# Substitutions in a minibinder against an archaeal SCP2 domain

The starting binder covers a helical patch on an archaeal SCP2 domain-containing protein, where leucine, isoleucine and methionine side chains lie among polar and charged neighbours.

Target sequence: MKLAFGTQAWNEEYVKRLNSDPVMAEAGKGWGVGWNGDFIFQIDEVPVEKLQKAETMSEAELKQLAAKAGVSLEDAKKIQEEFKRVLKEYLKGKTIYAYVGLKDGKCTGMRLLKDPNEVQVGFKLIGPYDSWKKLAKAETDATKLVLTGKMKLQGDMSKIMRYIKATQQMGKVSSQVPTIFVDEYV

Starting binder: MRILTEEEYNRVMLLLFIYVFSGDEEKAREALEIADNAPESQREEYEEVAANKEKNKDKWFPR

Co-folded model of the target and the binder:
């Protein structure tokens, strides 16, 4: 079953896979033990106009999109409802924020934030939607995006340097989630 | 020529990360030595990564 990137359903499946991955458990061992290893993921330049179009599709249009995306009409309707909620409750301008709890090789949760000030984190990873999409597809990795200036990383760099392998494994796991990028179908 | 192993790739990424954020030029040279044996496509990725520290890019990834 395919899940839409940017929804809580996608986030929950990613967390489940990450916490079942023995490579991540080993590579992330020690992260956040005795200090705040949690992240805000900040997604800028969200393609709001395309997502709004998907939000207003008729059932006939959803049938065509579902066939093209390889999902059932029922799942396409669920995705449409999920994006209505995301755009209404979590979108700030063209930006969406997610909290990601990381500790000792496990993800303690991943959820969208109505306000980034709801949480206290040790790290932020910031970049445009298109960079996040490439990262989620494992077409690049977060280290390369930061090094090329396509994402910004805030936090204690000495901690990050010790966990490059864990960072890469997180991207690998994300590419294994059966995923729809709604903007590609509208 | 051979594809870098995952361990070799991770080391290149770590060395370039240290170079970019600390300015330690020896780390860039170490990364270049590892990448010297990589296939063209992998070297192009490392050249892209090094481009933001462009000043001496050609010293580490000669054309």
């Amino acid at each position: 079953m395919k899940l839409a990137f940017g929804t809580q359903a996608w986030n929950e499946e990613y967390v489940k896979r990450l916490n079942s991955d023995p490579v991540m458990a080993e590579a992330g061992k020690g992260w956040g033990v005795g200090w705040n290893g949690d992240f805000i993921f900040q997604i800028d330049e969200v393609p709001v106009e395309k997502l709004q179009k998907a939000e207003t599709m008729s059932e006939a249009e959803l049938k065509q999109l579902a066939a093209k995306a390889g999902v059932s009409l029922e799942d396409a309707k669920k995705i449409q409802e999920e994006f209505k909620r995301v755009l209404k409750e979590y979108l700030k301008g063209k930006t969406i924020y997610a909290y990601v709890g990381l500790k000792d090789g496990k993800c303690t949760g991943m959820r969208l934030l109505k306000d980034p000030n709801e949480v206290q984190v040790g790290f932020k990873l910031i970049g445009p939607y298109d960079s996040w999409k490439k990262l989620a597809k494992a077409e690049t990795d977060a280290t390369k995006l930061v090094l090329t200036g396509k994402m910004k990383l805030q936090g204690d760099m000495s901690k990050i340097m010790r966990y490059i392998k864990a960072t890469q494994q997180m991207g690998k796991v994300s590419s294994q989630v059966p995923t729809i990028f709604v903007d590609e179908y509208v | 020529m051979r594809i870098l192993t995952e361990e070799e790739y991770n080391r290149v990424m770590l060395l370039l990360f240290i170079y970019v954020f600390s300015g330690d030029e020896e780390k860039a040279r170490e990364a270049l030595e590892i990448a010297d044996n990589a296939p063209e496509s992998q070297r192009e990725e490392y050249e892209e990564v090094a481009a933001n520290k462009e000043k001496n890019k050609d010293k580490w990834f000669p054309r």

All structures and changes in binding reported here are predictions, not measurements.

The binder has 63 residues, so every residue numbered above that belongs to the target. Its first helix lays Leu14, Phe17, Ile18, Val20 and Phe21 across the nonpolar patch, and its third helix adds Glu45 and Val49. Each trial modifies the baseline, meaning the best design so far.

## Trial 1: V49D

Under V49D, predicted affinity for the target goes down. Binder Val49 rests against target Leu147, whereas the aspartate variant cannot be placed reliably. Putting a carboxylate against leucine probably costs hydration without supplying a polar partner. Valine stays.

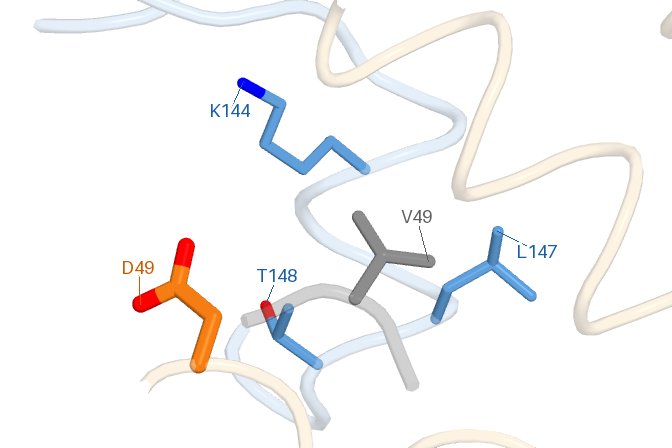
V49D overlaid on the earlier pose near target Lys144, Leu147 and Thr148, with the old side chain gray, the new one orange and target residues blue. The close-ups each come from a single predicted structure, whose polar contacts are dashed; the discussion ignores those that don't recur across predictions.

## Trial 2: E45A

The E45A variant is predicted to bind more weakly than the baseline. Binder Glu45 lies against target Lys144 and forms a salt bridge with it. Alanine has neither the charge nor the reach for this, a likely cause of the loss, although the variant's pose is uncertain. Glutamate stays.

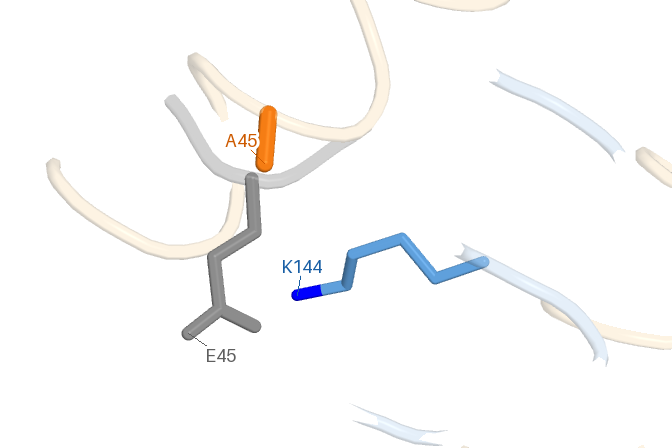
E45A overlaid on the earlier pose beside target Lys144.

## Trial 3: K59S, W60I and F61E

In the model, K59S, W60I and F61E make the binder stickier toward the target. None of the original residues, at the end of the third helix and in the following strand, holds a steady contact. Now Ser59 hydrogen-bonds to the backbone of target Val146, Ile60 sits against Val146 and Met157, and Glu61 forms a salt bridge with Lys152 and a hydrogen bond with Gln154.

The binder's backbone also pairs with target Leu153 and Gly155, as neighbouring strands do in a sheet. Elsewhere, binder Phe17 gains contact with Leu153, and Asn56 with Leu147. The enlarged interface plausibly explains the gain, though no single substitution can be credited. All three enter the baseline.

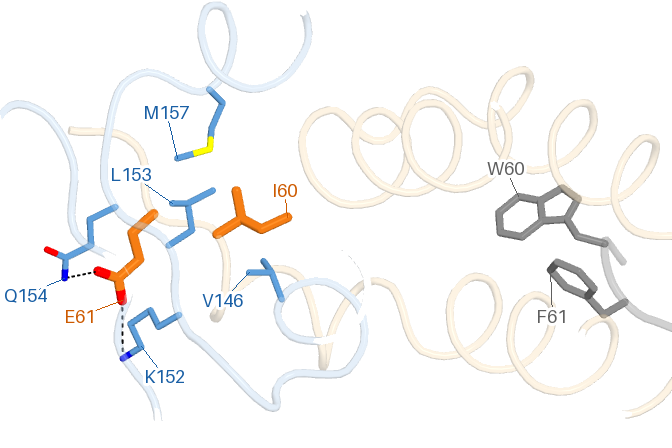
F61E and W60I, with the old binder overlaid on the new pose, near target Val146, Lys152, Leu153, Gln154 and Met157.

## Trial 4: N10D and S59A

For N10D with S59A, the model returns severely impaired binding. Binder Asn10, in the first helix, only grazes target Ile164, Lys165 and Gln168 in this baseline, while Ser59 bonds to the target's backbone. Losing the serine hydroxyl may matter, but the variant has no dependable pose and the two effects cannot be separated. The baseline stands.

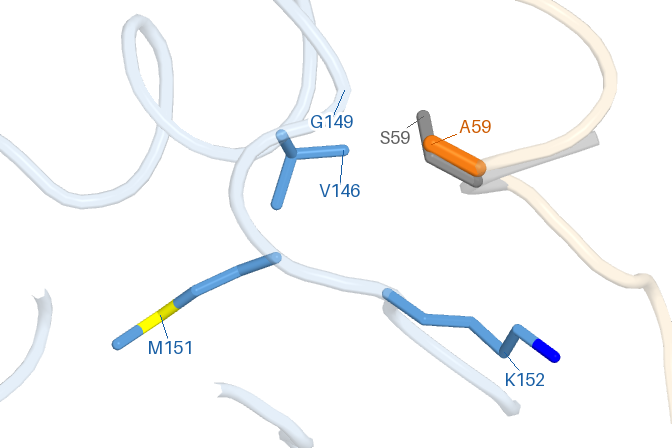
S59A near target Val146, Gly149, Met151 and Lys152.

## Trial 5: F21Y and D36R

The variant with F21Y and D36R behaves as a greatly improved binder in the prediction. Binder Tyr21 covers target Met157 and Met161 just as phenylalanine does, and aromatic rings generally suit methionine's polarizable sulfur. Loop position 36 makes no lasting contact as either residue. The contacts do not explain so large a gain. Both substitutions carry forward.

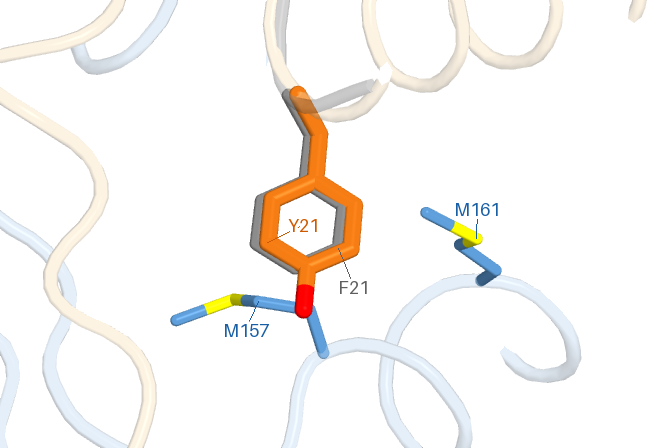
F21Y beside target Met157 and Met161.

## Trial 6: E6D, F17Y, S59D and E61D

With E6D, F17Y, S59D and E61D, the predicted grip on the target is far looser, and no reliable pose emerges. In the baseline, binder Phe17 nestles among target Leu147, Leu153, Met157, Ile160 and Met161, where an added hydroxyl could be costly to bury.

The other substitutions shorten Glu6, which pairs with target Lys172, and alter Ser59 and Glu61 along the target's strand. Any of these could contribute, and none is kept.

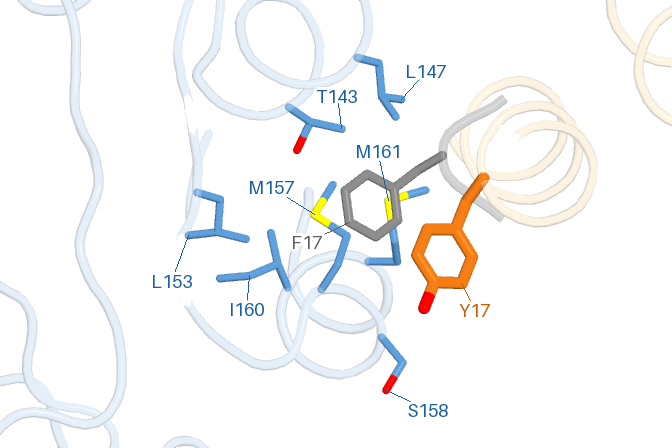
F17Y among target Leu147, Leu153, Met157, Ile160 and Met161.

## Trial 7: V49I

Under V49I, computed affinity goes up. Binder Ile49 keeps valine's contact with target Leu147 and also reaches Thr148. Taken with the loss for aspartate, this suggests that the site rewards nonpolar packing and has room for one more carbon. Ile49 joins the baseline.

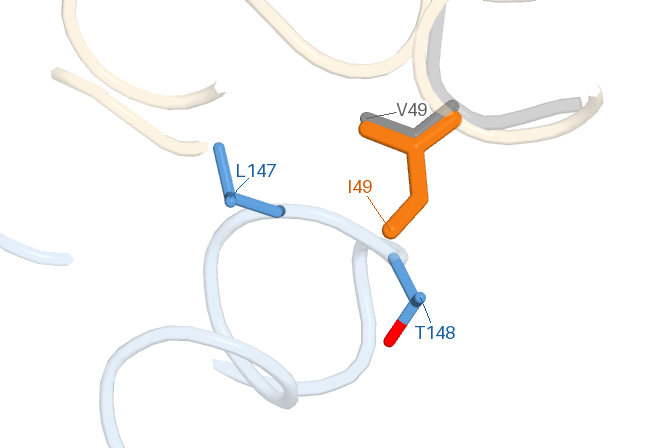
V49I beside target Leu147 and Thr148.

## Trial 8: I3L, N10D, A50I and K53R

Evaluated together, I3L, N10D, A50I and K53R give stronger predicted binding than the baseline. Binder positions 3, 50 and 53 have no steady hold on the target before or after. Asn10, which by now touches target Ile164 and hydrogen-bonds to Gln168, gives way to an aspartate that forms a salt bridge with Lys165. Binder Glu6 engages that lysine too.

These charge pairs may outweigh the contacts lost, from Tyr9 and Met13 to target Lys144 and from Ser59 to the Met151 backbone. N10D is not isolated here, but its presence makes S59A the likelier problem in trial 4. All four substitutions are kept.

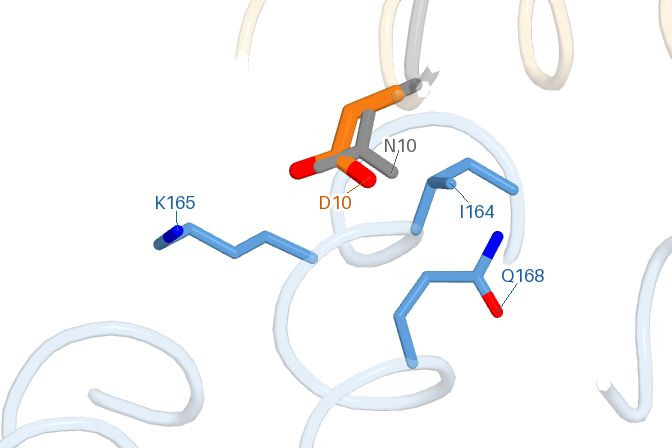
N10D near target Ile164, Lys165 and Gln168.

## Trial 9: L14F, E45Q and I49V

L14F, E45Q and I49V leave the modelled binder less sticky. Phe14 retains leucine's partners, target Met161 and Ile164. Neutral Gln45 loses the salt bridge to Lys144, Val49 gives up Thr148, and Glu6 parts from Lys165. The earlier single substitutions at 45 and 49 make both positions plausible contributors. The baseline is unchanged.

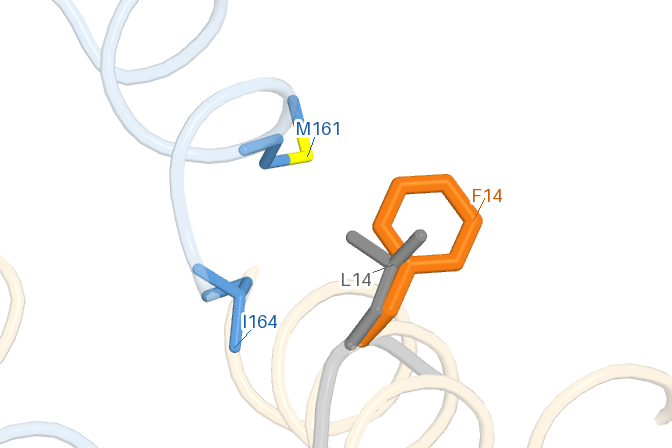
L14F beside target Met161 and Ile164.

## Trial 10: L16I, F17I, Y21L and P62K

For L16I, F17I, Y21L and P62K, the model gives greatly impaired binding. Binder Ile17 touches target Thr143, Leu147 and Ile164 but abandons Leu153, Met157, Ile160 and Met161. Leu21 still meets the methionines, Ile16 settles against Leu147, and Lys62 only brushes Gly155.

The binder shifts, gaining a salt bridge from Glu48 to target Lys150 but losing those of Glu6 and the hydrogen bond from Tyr9 to target Asp141. The aromatic rings may help seat the helix, though neither is tested alone. Nothing carries forward.

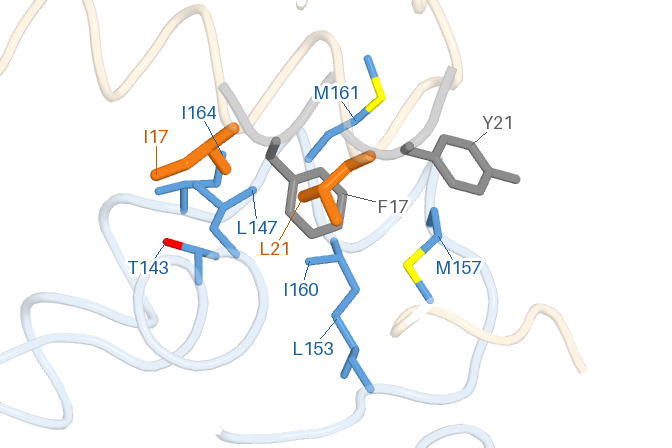
F17I and Y21L near target Thr143, Leu147, Met157, Met161 and Ile164.

## Trial 11: D10E and I18V

The variant with D10E and I18V is predicted to behave much like the baseline. Binder Glu10 lies along target Lys165, but neither it nor Glu6 now forms a salt bridge there. Val18 still reaches Met161, and Tyr9 gains contact with Gln168. Either the Lys165 bridges are dispensable or the new packing compensates. The baseline is retained.

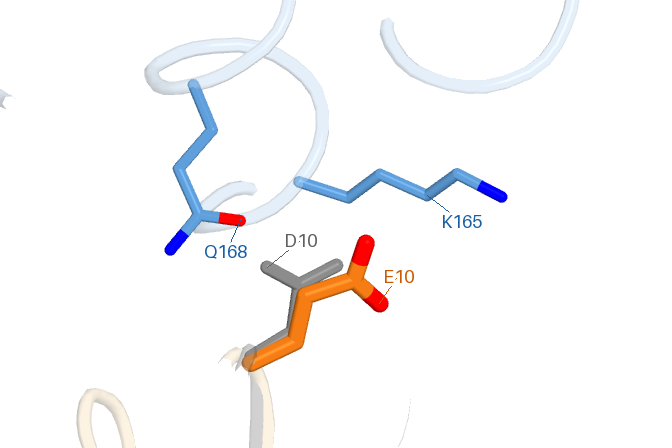
D10E near target Lys165 and Gln168.

## Trial 12: D10W, I18W, V20M and P62Q

With D10W, I18W, V20M and P62Q, the computed grip is about as tight as before. Binder Trp10 trades the Lys165 salt bridge for contact with target Asp141, Ile164 and Gln168, hydrogen-bonding to the last. Trp18 stays on Met161 and Met20 on Leu147, while Gln62 reaches Asp156 and the Met157 backbone.

Binder Glu6 loses its bridge to Lys165, and Asn56 its hydrogen bond to Leu147. The larger side chains appear to fit, with gains and losses perhaps cancelling. None is adopted.

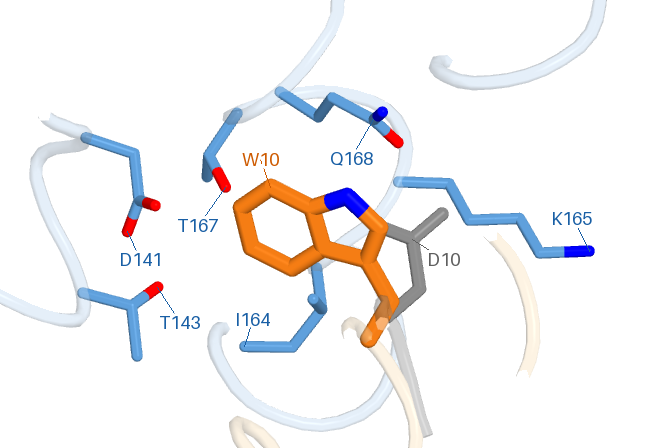
D10W near target Asp141, Ile164, Lys165 and Gln168.

## Trial 13: M13K, L16M and E61D

Under M13K, L16M and E61D, predicted affinity falls steeply. Binder Lys13 keeps methionine's contact with target Thr143, reaches Ile164, and adds a salt bridge to Asp141 and a hydrogen bond to Gln168. Met16 remains marginal, and Asp61 preserves glutamate's interactions.

Meanwhile, binder Glu6 loses target Lys172, Tyr9 its packing against Asp141, and Leu14 its contact with Ile164. The contacts do not readily explain a drop this large, though partly burying a lysine may cost more than its new bonds repay. The baseline stands.

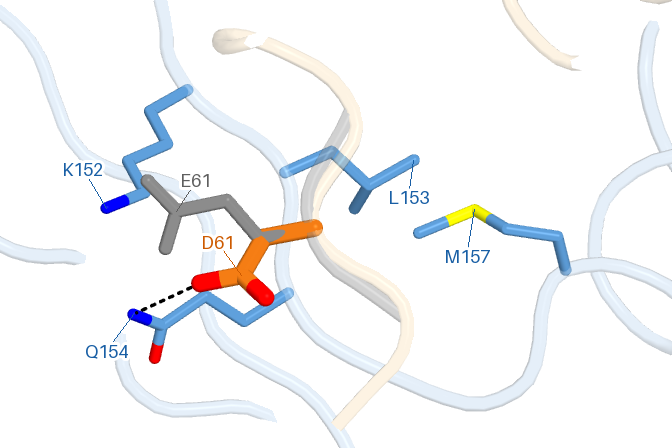
E61D near target Lys152, Leu153, Gln154 and Met157.

## Trial 14: E45K and I49R

The variant carrying E45K and I49R is expected to bind far more weakly than the baseline. Binder Lys45 no longer engages target Lys144, consistent with repulsion between like charges. Arg49 touches Leu147 and bonds to its backbone but loses Thr148.

In the first helix, Asp10 pairs with target Lys144, while Glu6 loses its salt bridges and Tyr9 its hydrogen bond. The result fits the earlier preferences at both positions, and neither substitution is kept.

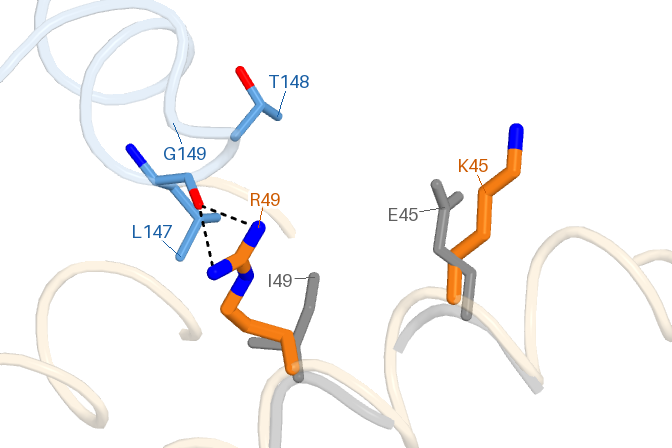
I49R and E45K, with the old binder overlaid on the new pose, and target Leu147, Thr148 and Gly149.

## Trial 15: D10N, L14F and L16Y

D10N, L14F and L16Y render the binder much less sticky in the model. Binder Asn10 hydrogen-bonds to target Lys144 in place of the bridge to Lys165, Phe14 keeps Ile164 but loses Met161, and Tyr16 leans on Leu147. The pose moves, breaking the Glu6 salt bridges and the Tyr9 bond to target Asp141. Added bulk may displace the helix, but the cause is not isolated. The baseline stays.

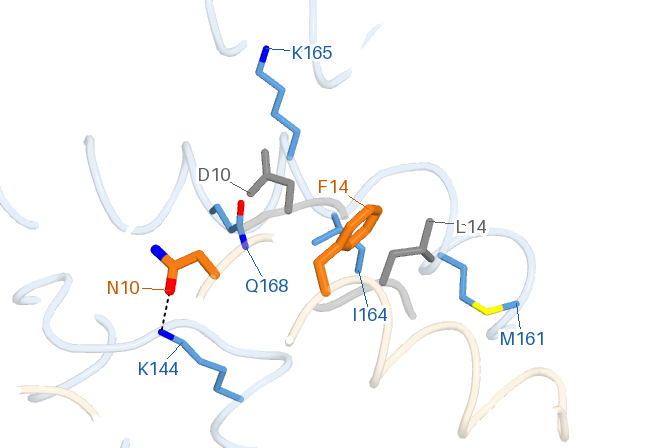
L14F and D10N near target Lys144, Met161, Ile164, Lys165 and Gln168.

## The resulting design and the target's preferences

The best design comes from trial 8 and is predicted to bind far better than the start, with a confidently modelled interface. It carries I3L, N10D, F21Y, D36R, V49I, A50I, K53R, K59S, W60I and F61E.

Final binder: MRLLTEEEYDRVMLLLFIYVYSGDEEKAREALEIARNAPESQREEYEEIIANREKNKDSIEPR

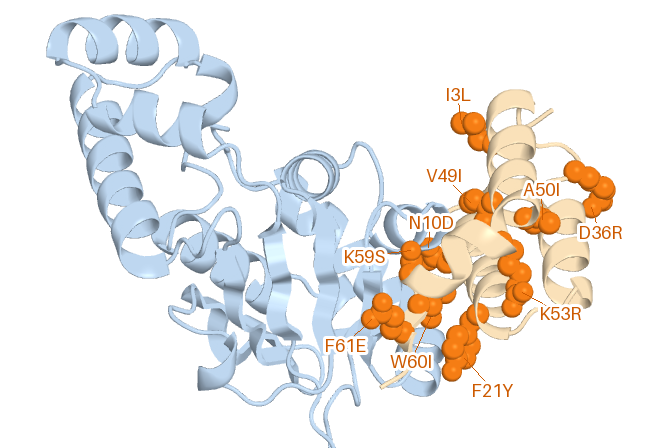
The final complex, with the target pale blue, the binder pale orange and side chains that differ from the start as orange spheres.

The predictions favor a nonpolar centre, with binder Phe17 and Tyr21 over target Met157 and Met161, supported by Met13, Leu14, Ile18 and Val20. Isoleucine is the best residue tried at 49, against target Leu147 and Thr148. Alongside, Ser59, Ile60 and Glu61 add backbone pairing, packing and a salt bridge to target Lys152.

Around the rim, the models favor acidic residues facing lysines, most clearly binder Glu45 opposite target Lys144, with Glu6 also meeting Lys165 and Lys172. Positions 10, 18 and 20 appear tolerant. The predictions argue against removing the acid at 45 or placing a charge at 49. On the less direct evidence of combined substitutions, they also discourage replacing Phe17 or Ser59, putting lysine at 13, or adding aromatic bulk at 14 and 16.